Substitutions in a nanobody against the ATP synthase epsilon chain

The target was the ATP synthase epsilon chain from Pseudomonadota: MTEKIAFDLVSPERLLLSGEAEIITVPGADGDMGVMVGHMPLISTLRPGVIDVKGGTNGDERFYVTGGFVEISPGKLTVLAEEAVPVAELDAAALDLRIKNAEEDVALAKSDNERTKAQEALDYVRGLRSTL

The starting binder was this nanobody, numbered sequentially along the chain: EVQLLESGGGEVQPGGSLRLSCAASGFTSDYVALSWYRQAPGKQREWVSYIFNSGKIYYAESVKGRFTISRDNAKNTLYLQMSSLRAEDTAVYYCAKLYKLRPGDPTGTMRRVWGQGTLVTVKP

Predicted complex (target, then binder):
């Protein structure tokens, strides 16, 4: 049997997932990192992207994260996500509608602050859609 | 050079409360996050709570609802308010500052500075 690393995926609101997995791939600041038991200790920020859990207790799972922080310690991976959404919960049609609405919000923005917020929301929804 | 000094530890009965403080010297505006960790006898050091420079706060599941992290930027002080303490909370508590080696670099190498620790003992 392949050894597993313990991990927590946490957002400010809740613990999203806790368990063990054979490998967890995270979108680290310098590129995707595959983390297995025995990985060197490391602390990194996360880029927007996908956390890919393989060989976990509930099988394989994917989460889209907008950013955050990852800490690798002996036998444990901790992800402190700013926002995290299980990809399995995403609906392509619903996201396509949200993208269209977000594009309209960008087009209708009346100030630089409004436009920046609208663009960030659009980028977020496009990121979610790209996982499907 | 940044130095961190914890205080407020001590002995307390189960169900009691303590407030830990961490005084920081040096540059606190460069931090990515401030945090509390703890190390019980015979165990590895584990995270307890983080507060990021953005204000986002994270708690370990074992302390959520019982512990509150906060900061006072004017005093360069980090706090951990602990309530409903249990025997398993007995540990040396450390504060830590996480900062970027190259300030302003969103992807740069990060460093962590630890305090000396303060002992919290919850008597059975």
């Amino acid at each position: 049997m392949t050894e597993k690393i313990a991990f927590d995926l946490v957002s400010p609101e809740r613990l999203l997932l806790s368990g063990e997995a054979e490998i967890i791939t995270v979108p680290g600041a310098d590129g995707d990192m595959g983390v297995m038991v025995g990985h060197m200790p490391l602390i990194s920020t996360l880029r927007p992207g996908v956390i890919d859990v393989k060989g976990g207790t509930n099988g394989d799972e994917r989460f889209y994260v907008t950013g955050g922080f990852v800490e690798i310690s002996p036998g444990k991976l901790t992800v402190l996500a700013e926002e995290a959404v299980p990809v399995a919960e995403l609906d392509a049609a619903a996201l396509d509608l949200r993208i269209k609405n977000a594009e309209e919000d960008v087009a209708l923005a009346k100030s630089d602050n409004e436009r920046t917020k609208a663009q960030e929301a659009l980028d977020y929804v496009r990121g979610l859609r790209s996982t499907l | 050079e940044v130095q961190l000094l914890e205080s407020g530890g001590g002995e307390v009965q189960p169900g009691g409360s303590l407030r830990l403080s961490c005084a920081a010297s040096g540059f606190t505006s460069d931090y990515v996050a401030l945090s509390w960790y703890r190390q019980a006898p015979g165990k590895q050091r584990e995270w307890v709570s983080y507060i990021f420079n953005s204000g986002k706060i994270y708690y370990a599941e074992s302390v959520k609802g019982r512990f509150t992290i906060s900061r006072d930027n004017a005093k360069n002080t980090l706090y951990l308010q602990m309530s409903s303490l249990r025997a398993e909370d007995t540990a040396v508590y450390y504060c830590a500052k996480l900062y970027k080696l190259r300030p302003g670099d969103p992807t740069g190498t990060m460093r962590r500075v630890w305090g000396q620790g303060t002992l919290v003992t919850v008597k059975p």

All structures and binding outcomes described here were computed by a model, and none was measured.

The first trial made the substitution R112Y in the binder's CDR3, which was predicted to disfavor complex formation. The arginine had rested against target I43 and formed a salt bridge with target E71. With tyrosine there, the binder could not be placed reliably. Tyrosine has no positive charge to offer a glutamate, so loss of the salt bridge was a plausible cause. The starting sequence remained the working design.

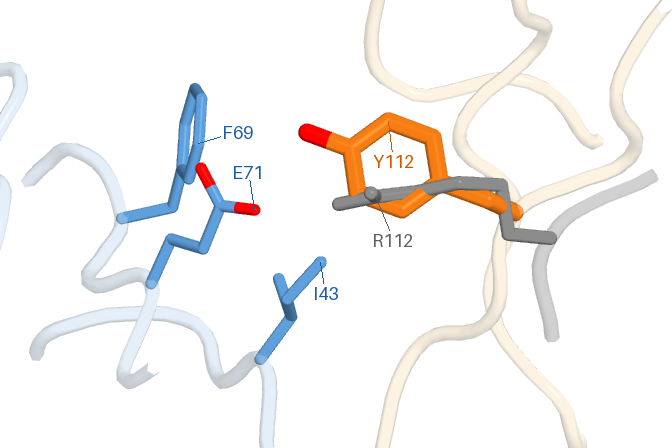
R112Y is shown with the old side chain in gray, the new one in orange, and target I43, F69 and E71 in blue. The close-ups each come from a single predicted structure, whose polar contacts are dashed; the description keeps to bonds found in a majority of the models.

What Y58F, in CDR2, did to predicted binding was strengthen it. The tyrosine had packed against target S11, P12, L80 and A81 and made a hydrogen bond to the A81 backbone. Phenylalanine gave up that bond, kept the packing and also reached target V10. Nearby, binder F52 gained contact with target E82, and binder K56 with target P12. A hydroxyl must shed water to enter an interface, and on this largely nonpolar patch its hydrogen bond may not have repaid the cost. Y58F entered the working design.

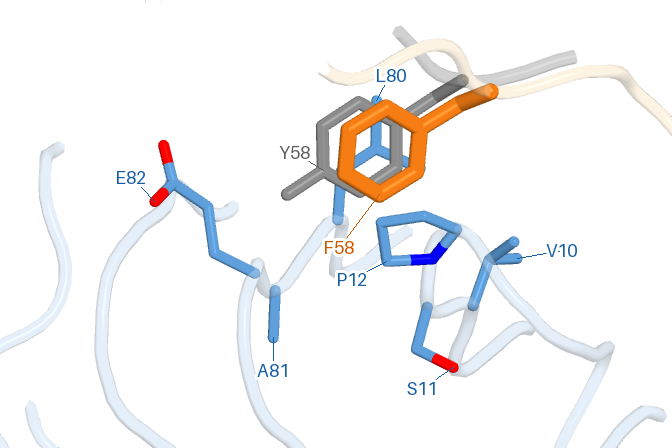
Y58F is shown with target V10, S11, P12, L80, A81 and E82.

T107S, in CDR3, gave what was expected to be a better binder than the working design. Threonine and serine both only grazed A29 and D30 in a target loop. Serine keeps the hydroxyl while dropping a methyl group, but the contacts did not explain why that helped. The substitution was carried forward alongside Y58F.

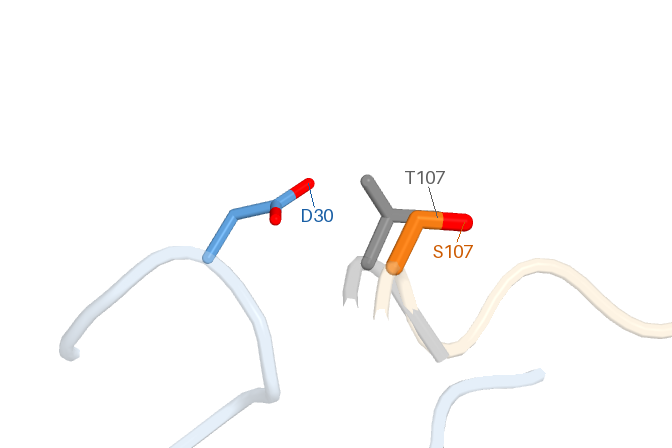
T107S is shown with target D30.

Introducing F52N in CDR2 brought a large decline in computed binding. The phenylalanine had lain against target G68, F69, L80 and E82, whereas asparagine merely brushed E82. Binder S54 also lost its hydrogen bond to target E82, and binder K56 its salt bridge with target E83. New contacts from binder Y37 to target E71 and from binder K64 to the backbone of target E13 did not compensate. A small polar amide was probably unable to cover the surface that the ring had buried, and F52 stayed.

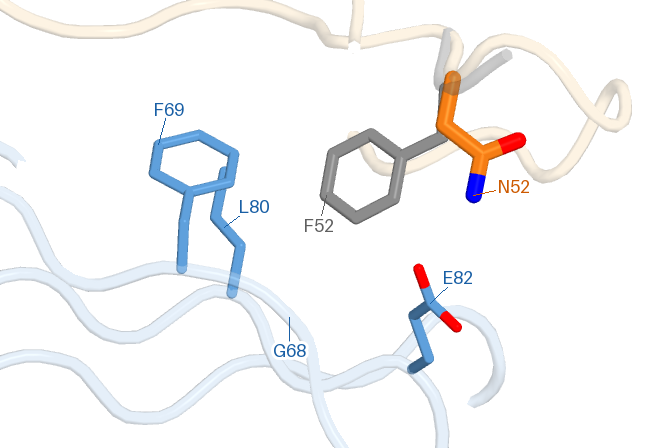
F52N is shown with target G68, F69, L80 and E82.

Modeling suggested that, upon G108T in CDR3, the binder lost affinity for the target. Glycine had sat lightly against target A29, I43, S44 and T45. Threonine made no consistent contact, and the hydrogen bond from binder S54 to target E82 disappeared. Glycine allows close approaches and backbone shapes that a branched residue resists, and this loop may have needed either. The working design kept G108.

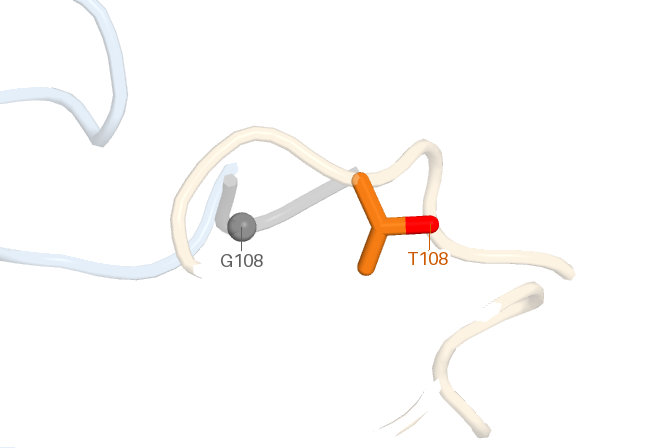
G108T is shown with the old binder laid onto the new pose and no target residue near enough to draw.

With F58H in CDR2, the binder was predicted to grip the target far worse. Phenylalanine had covered target V10, S11, P12, L80 and A81, but the histidine variant yielded no trustworthy arrangement to compare. Although histidine is aromatic, its ring is smaller and much more polar, which presumably suited this patch poorly. The substitution was dropped.

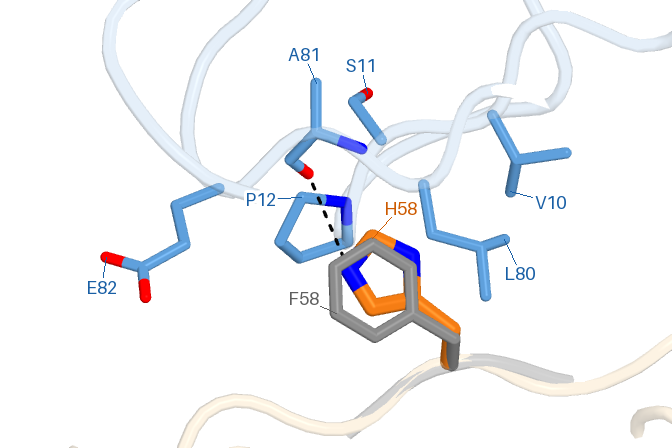
F58H is shown with target V10, S11, P12, L80, A81 and E82.

K56E, also in CDR2, was predicted to strongly disfavor complex formation. The lysine had leaned on target P12 and E82 and paired its charge with target E83. After the substitution, the model could not settle on a convincing complex. Reversing the charge would put a carboxylate beside two target glutamates, so attraction had probably turned into repulsion. K56 was retained.

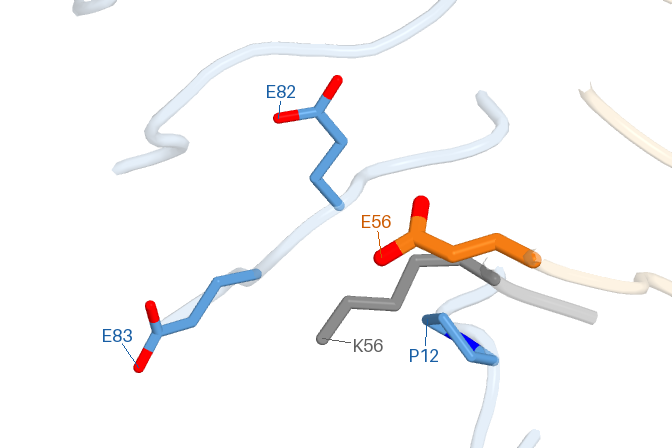
K56E is shown with target P12, E82 and E83.

The effect of Y50W, in CDR2, on modeled binding was to weaken it greatly. Tryptophan touched target F69 and L80, as tyrosine had, and binder Y37 gained packing against target E71. However, binder F52 and S54 lost their contacts with target E82, and the salt bridge from binder K56 to target E83 broke. The larger ring may have fitted the site differently enough to displace the rest of CDR2. Tyrosine stayed in the working design.

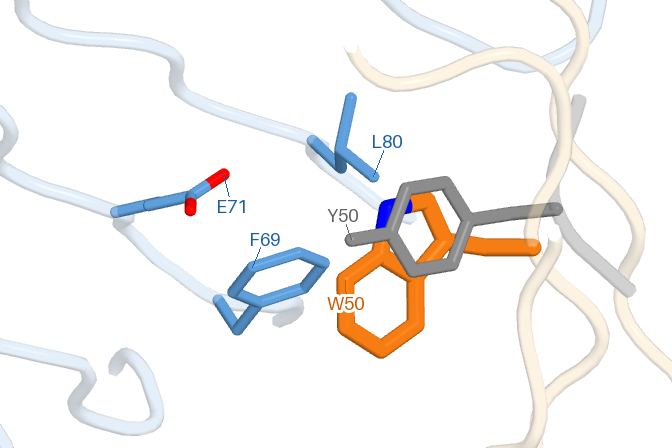
Y50W is shown with target F69, E71 and L80.

F58M, in CDR2, gave what was expected to be a far poorer binder than the working design. Methionine still met target S11, P12, L80 and A81 but no longer reached V10, and a new hydrogen bond from binder K56 to the backbone of target E82 did not offset the change. Nonpolar character alone seemed insufficient, perhaps because a flexible chain fills this site less well than a flat, rigid ring. F58 was kept.

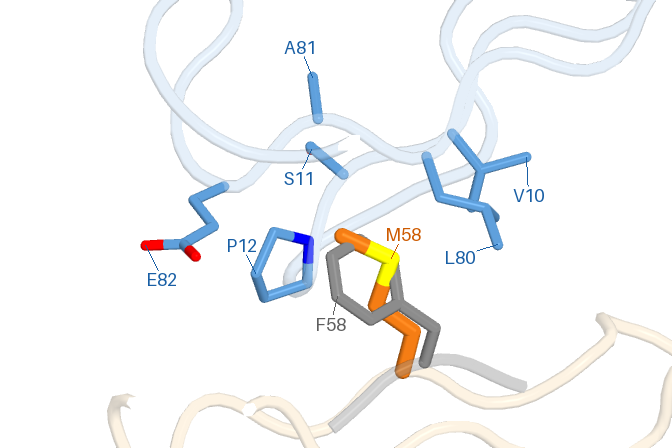
F58M is shown with target V10, S11, P12, L80, A81 and E82.

Introducing I57V in CDR2 produced a decline in predicted binding. Both side chains only skimmed target P12, but W47 in the binder's framework lost its contact with target V10. Valine is one carbon shorter than isoleucine, so the effect may have been indirect, through the support that this position gives to its neighbors. The substitution was not carried forward.

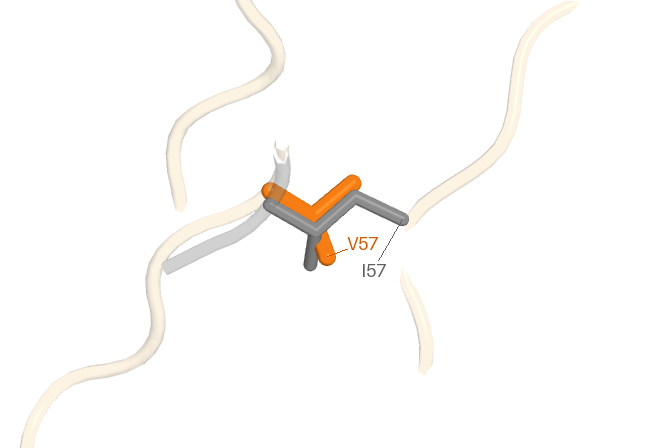
I57V is shown with no target residue near enough to draw.

Modeling suggested that, upon M110L in CDR3, the binder gained affinity for the target. Methionine had packed against target I43, S44, T45 and F69. Leucine kept all of these and added a hydrogen bond between its own backbone and that of target I43. The shorter, less flexible side chain may have let the loop settle against the target strand, which would explain how a side-chain swap produced a main-chain bond. M110L joined Y58F and T107S in the working design.

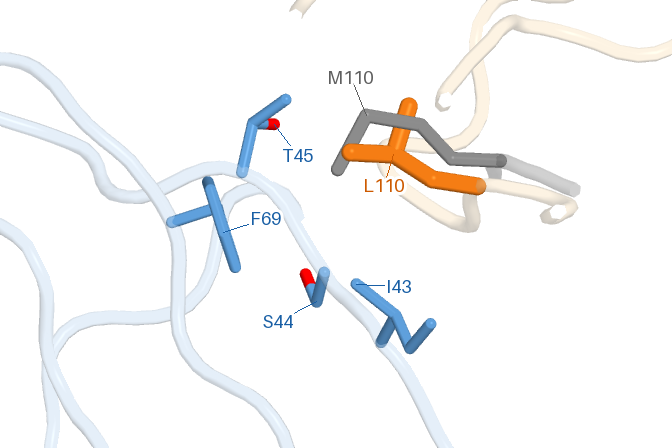
M110L is shown with target I43, S44, T45 and F69.

With L98M in CDR3, the binder's computed grip on the target was far worse. Both residues lay against target I43 and F69, while elsewhere binder E61 lost contact with target L15. Branched leucine may have matched this surface more snugly, though the contacts did little to explain so large a drop. The working design kept L98.

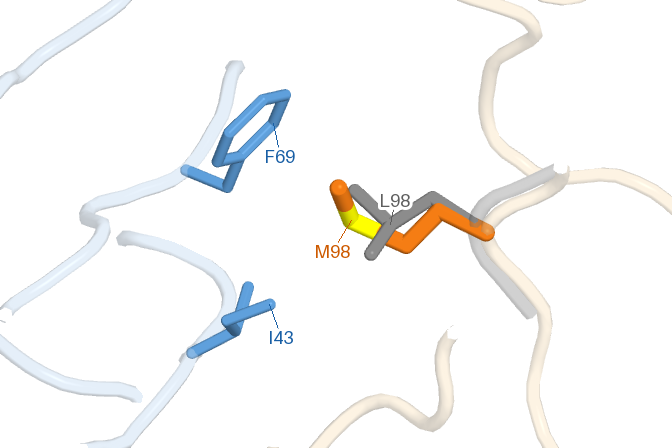
L98M is shown with target I43 and F69.

F58N, in CDR2, was predicted to strongly disfavor complex formation. Asparagine touched target V10 and P12 and hydrogen-bonded to the A81 backbone, but lacked the ring's packing against target S11, L80 and A81. Binder K56 and E61 also came away from target P12 and L15, respectively, although the backbone of binder G108 gained a hydrogen bond to target S44. As with tyrosine, a bond to target A81 appeared to be worth less than a fully nonpolar ring. Phenylalanine stayed.

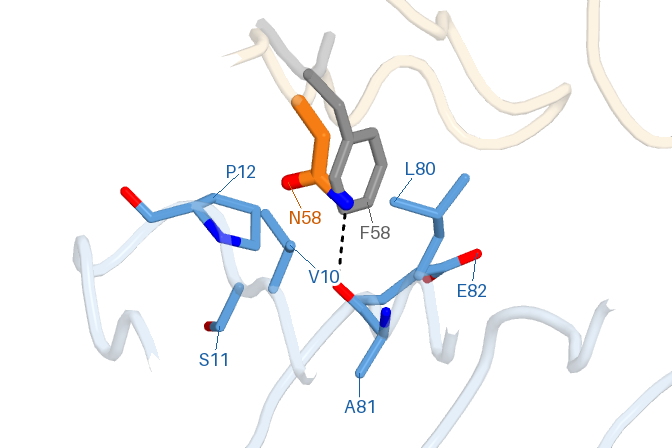
F58N is shown with target V10, S11, P12, L80, A81 and E82.

What S107D, in CDR3, did to predicted binding was leave it about as it was. In the working design serine now only brushed target D30, and aspartate made a similarly faint contact with target A29. Tolerance of a new charge suggested a position at the rim of the interface, open to water. With no clear gain, S107 was retained.

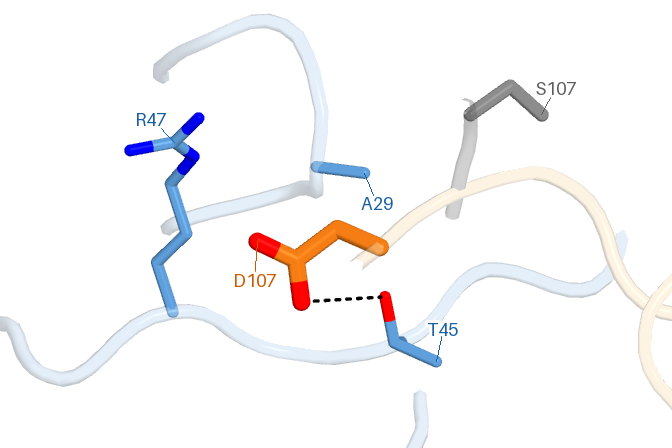
S107D is shown with target A29, T45 and R47, the old binder being laid onto the new pose.

Y50L, in CDR2, gave what was expected to be a far poorer binder than the working design. Leucine preserved the contacts with target F69 and L80, but binder F52 lost its packing against target L80 and E82, and binder S54 its hydrogen bond to E82. New contacts from binder Y37, F58 and S107 to target E71, E82 and D30, respectively, did not make up for this. Since both a larger and a smaller side chain disturbed F52 and S54, tyrosine probably had the shape needed to keep those neighbors seated, and it was kept.

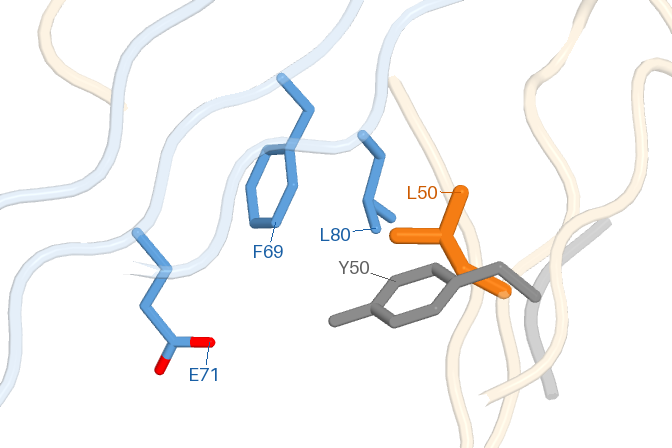
Y50L is shown with target F69, E71 and L80.

The best design overall carried Y58F/T107S/M110L. It was predicted to bind far better than the start, with moderate confidence in its modeled interface.

Its sequence was: EVQLLESGGGEVQPGGSLRLSCAASGFTSDYVALSWYRQAPGKQREWVSYIFNSGKIFYAESVKGRFTISRDNAKNTLYLQMSSLRAEDTAVYYCAKLYKLRPGDPSGTLRRVWGQGTLVTVKP

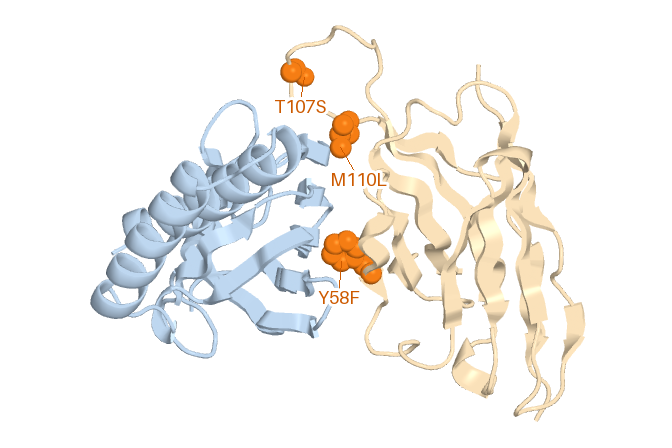
The whole final complex is shown with the target in pale blue, the binder in pale orange, and the side chains that differ from the start as orange spheres.

Taken together, the predictions favored a binder that covered two adjoining, largely nonpolar areas of the target. Around target V10, P12, F69 and L80, they favored aromatic CDR2 residues: tyrosine at 50 and phenylalanine at 52 and 58, supported by framework W47. Around target I43 and F69, they favored leucine over methionine at CDR3 positions 98 and 110. Glycine was preferred at binder position 108, and serine or aspartate served at 107. In the final model, the backbones of binder G108 and L110 bonded to those of target T45 and I43.

Near the target's glutamates, the predictions favored keeping positive side chains: binder R112 against target E71, and binder K56 beside target E82 and E83, although the K56 salt bridge was absent from the final model. Binder Y37 and S54 added hydrogen bonds to target E71 and E82 but were never varied. The predictions argued against removing or reversing those positive charges, replacing the CDR2 rings with polar, flexible or differently sized side chains, shortening binder I57, and adding bulk at binder G108.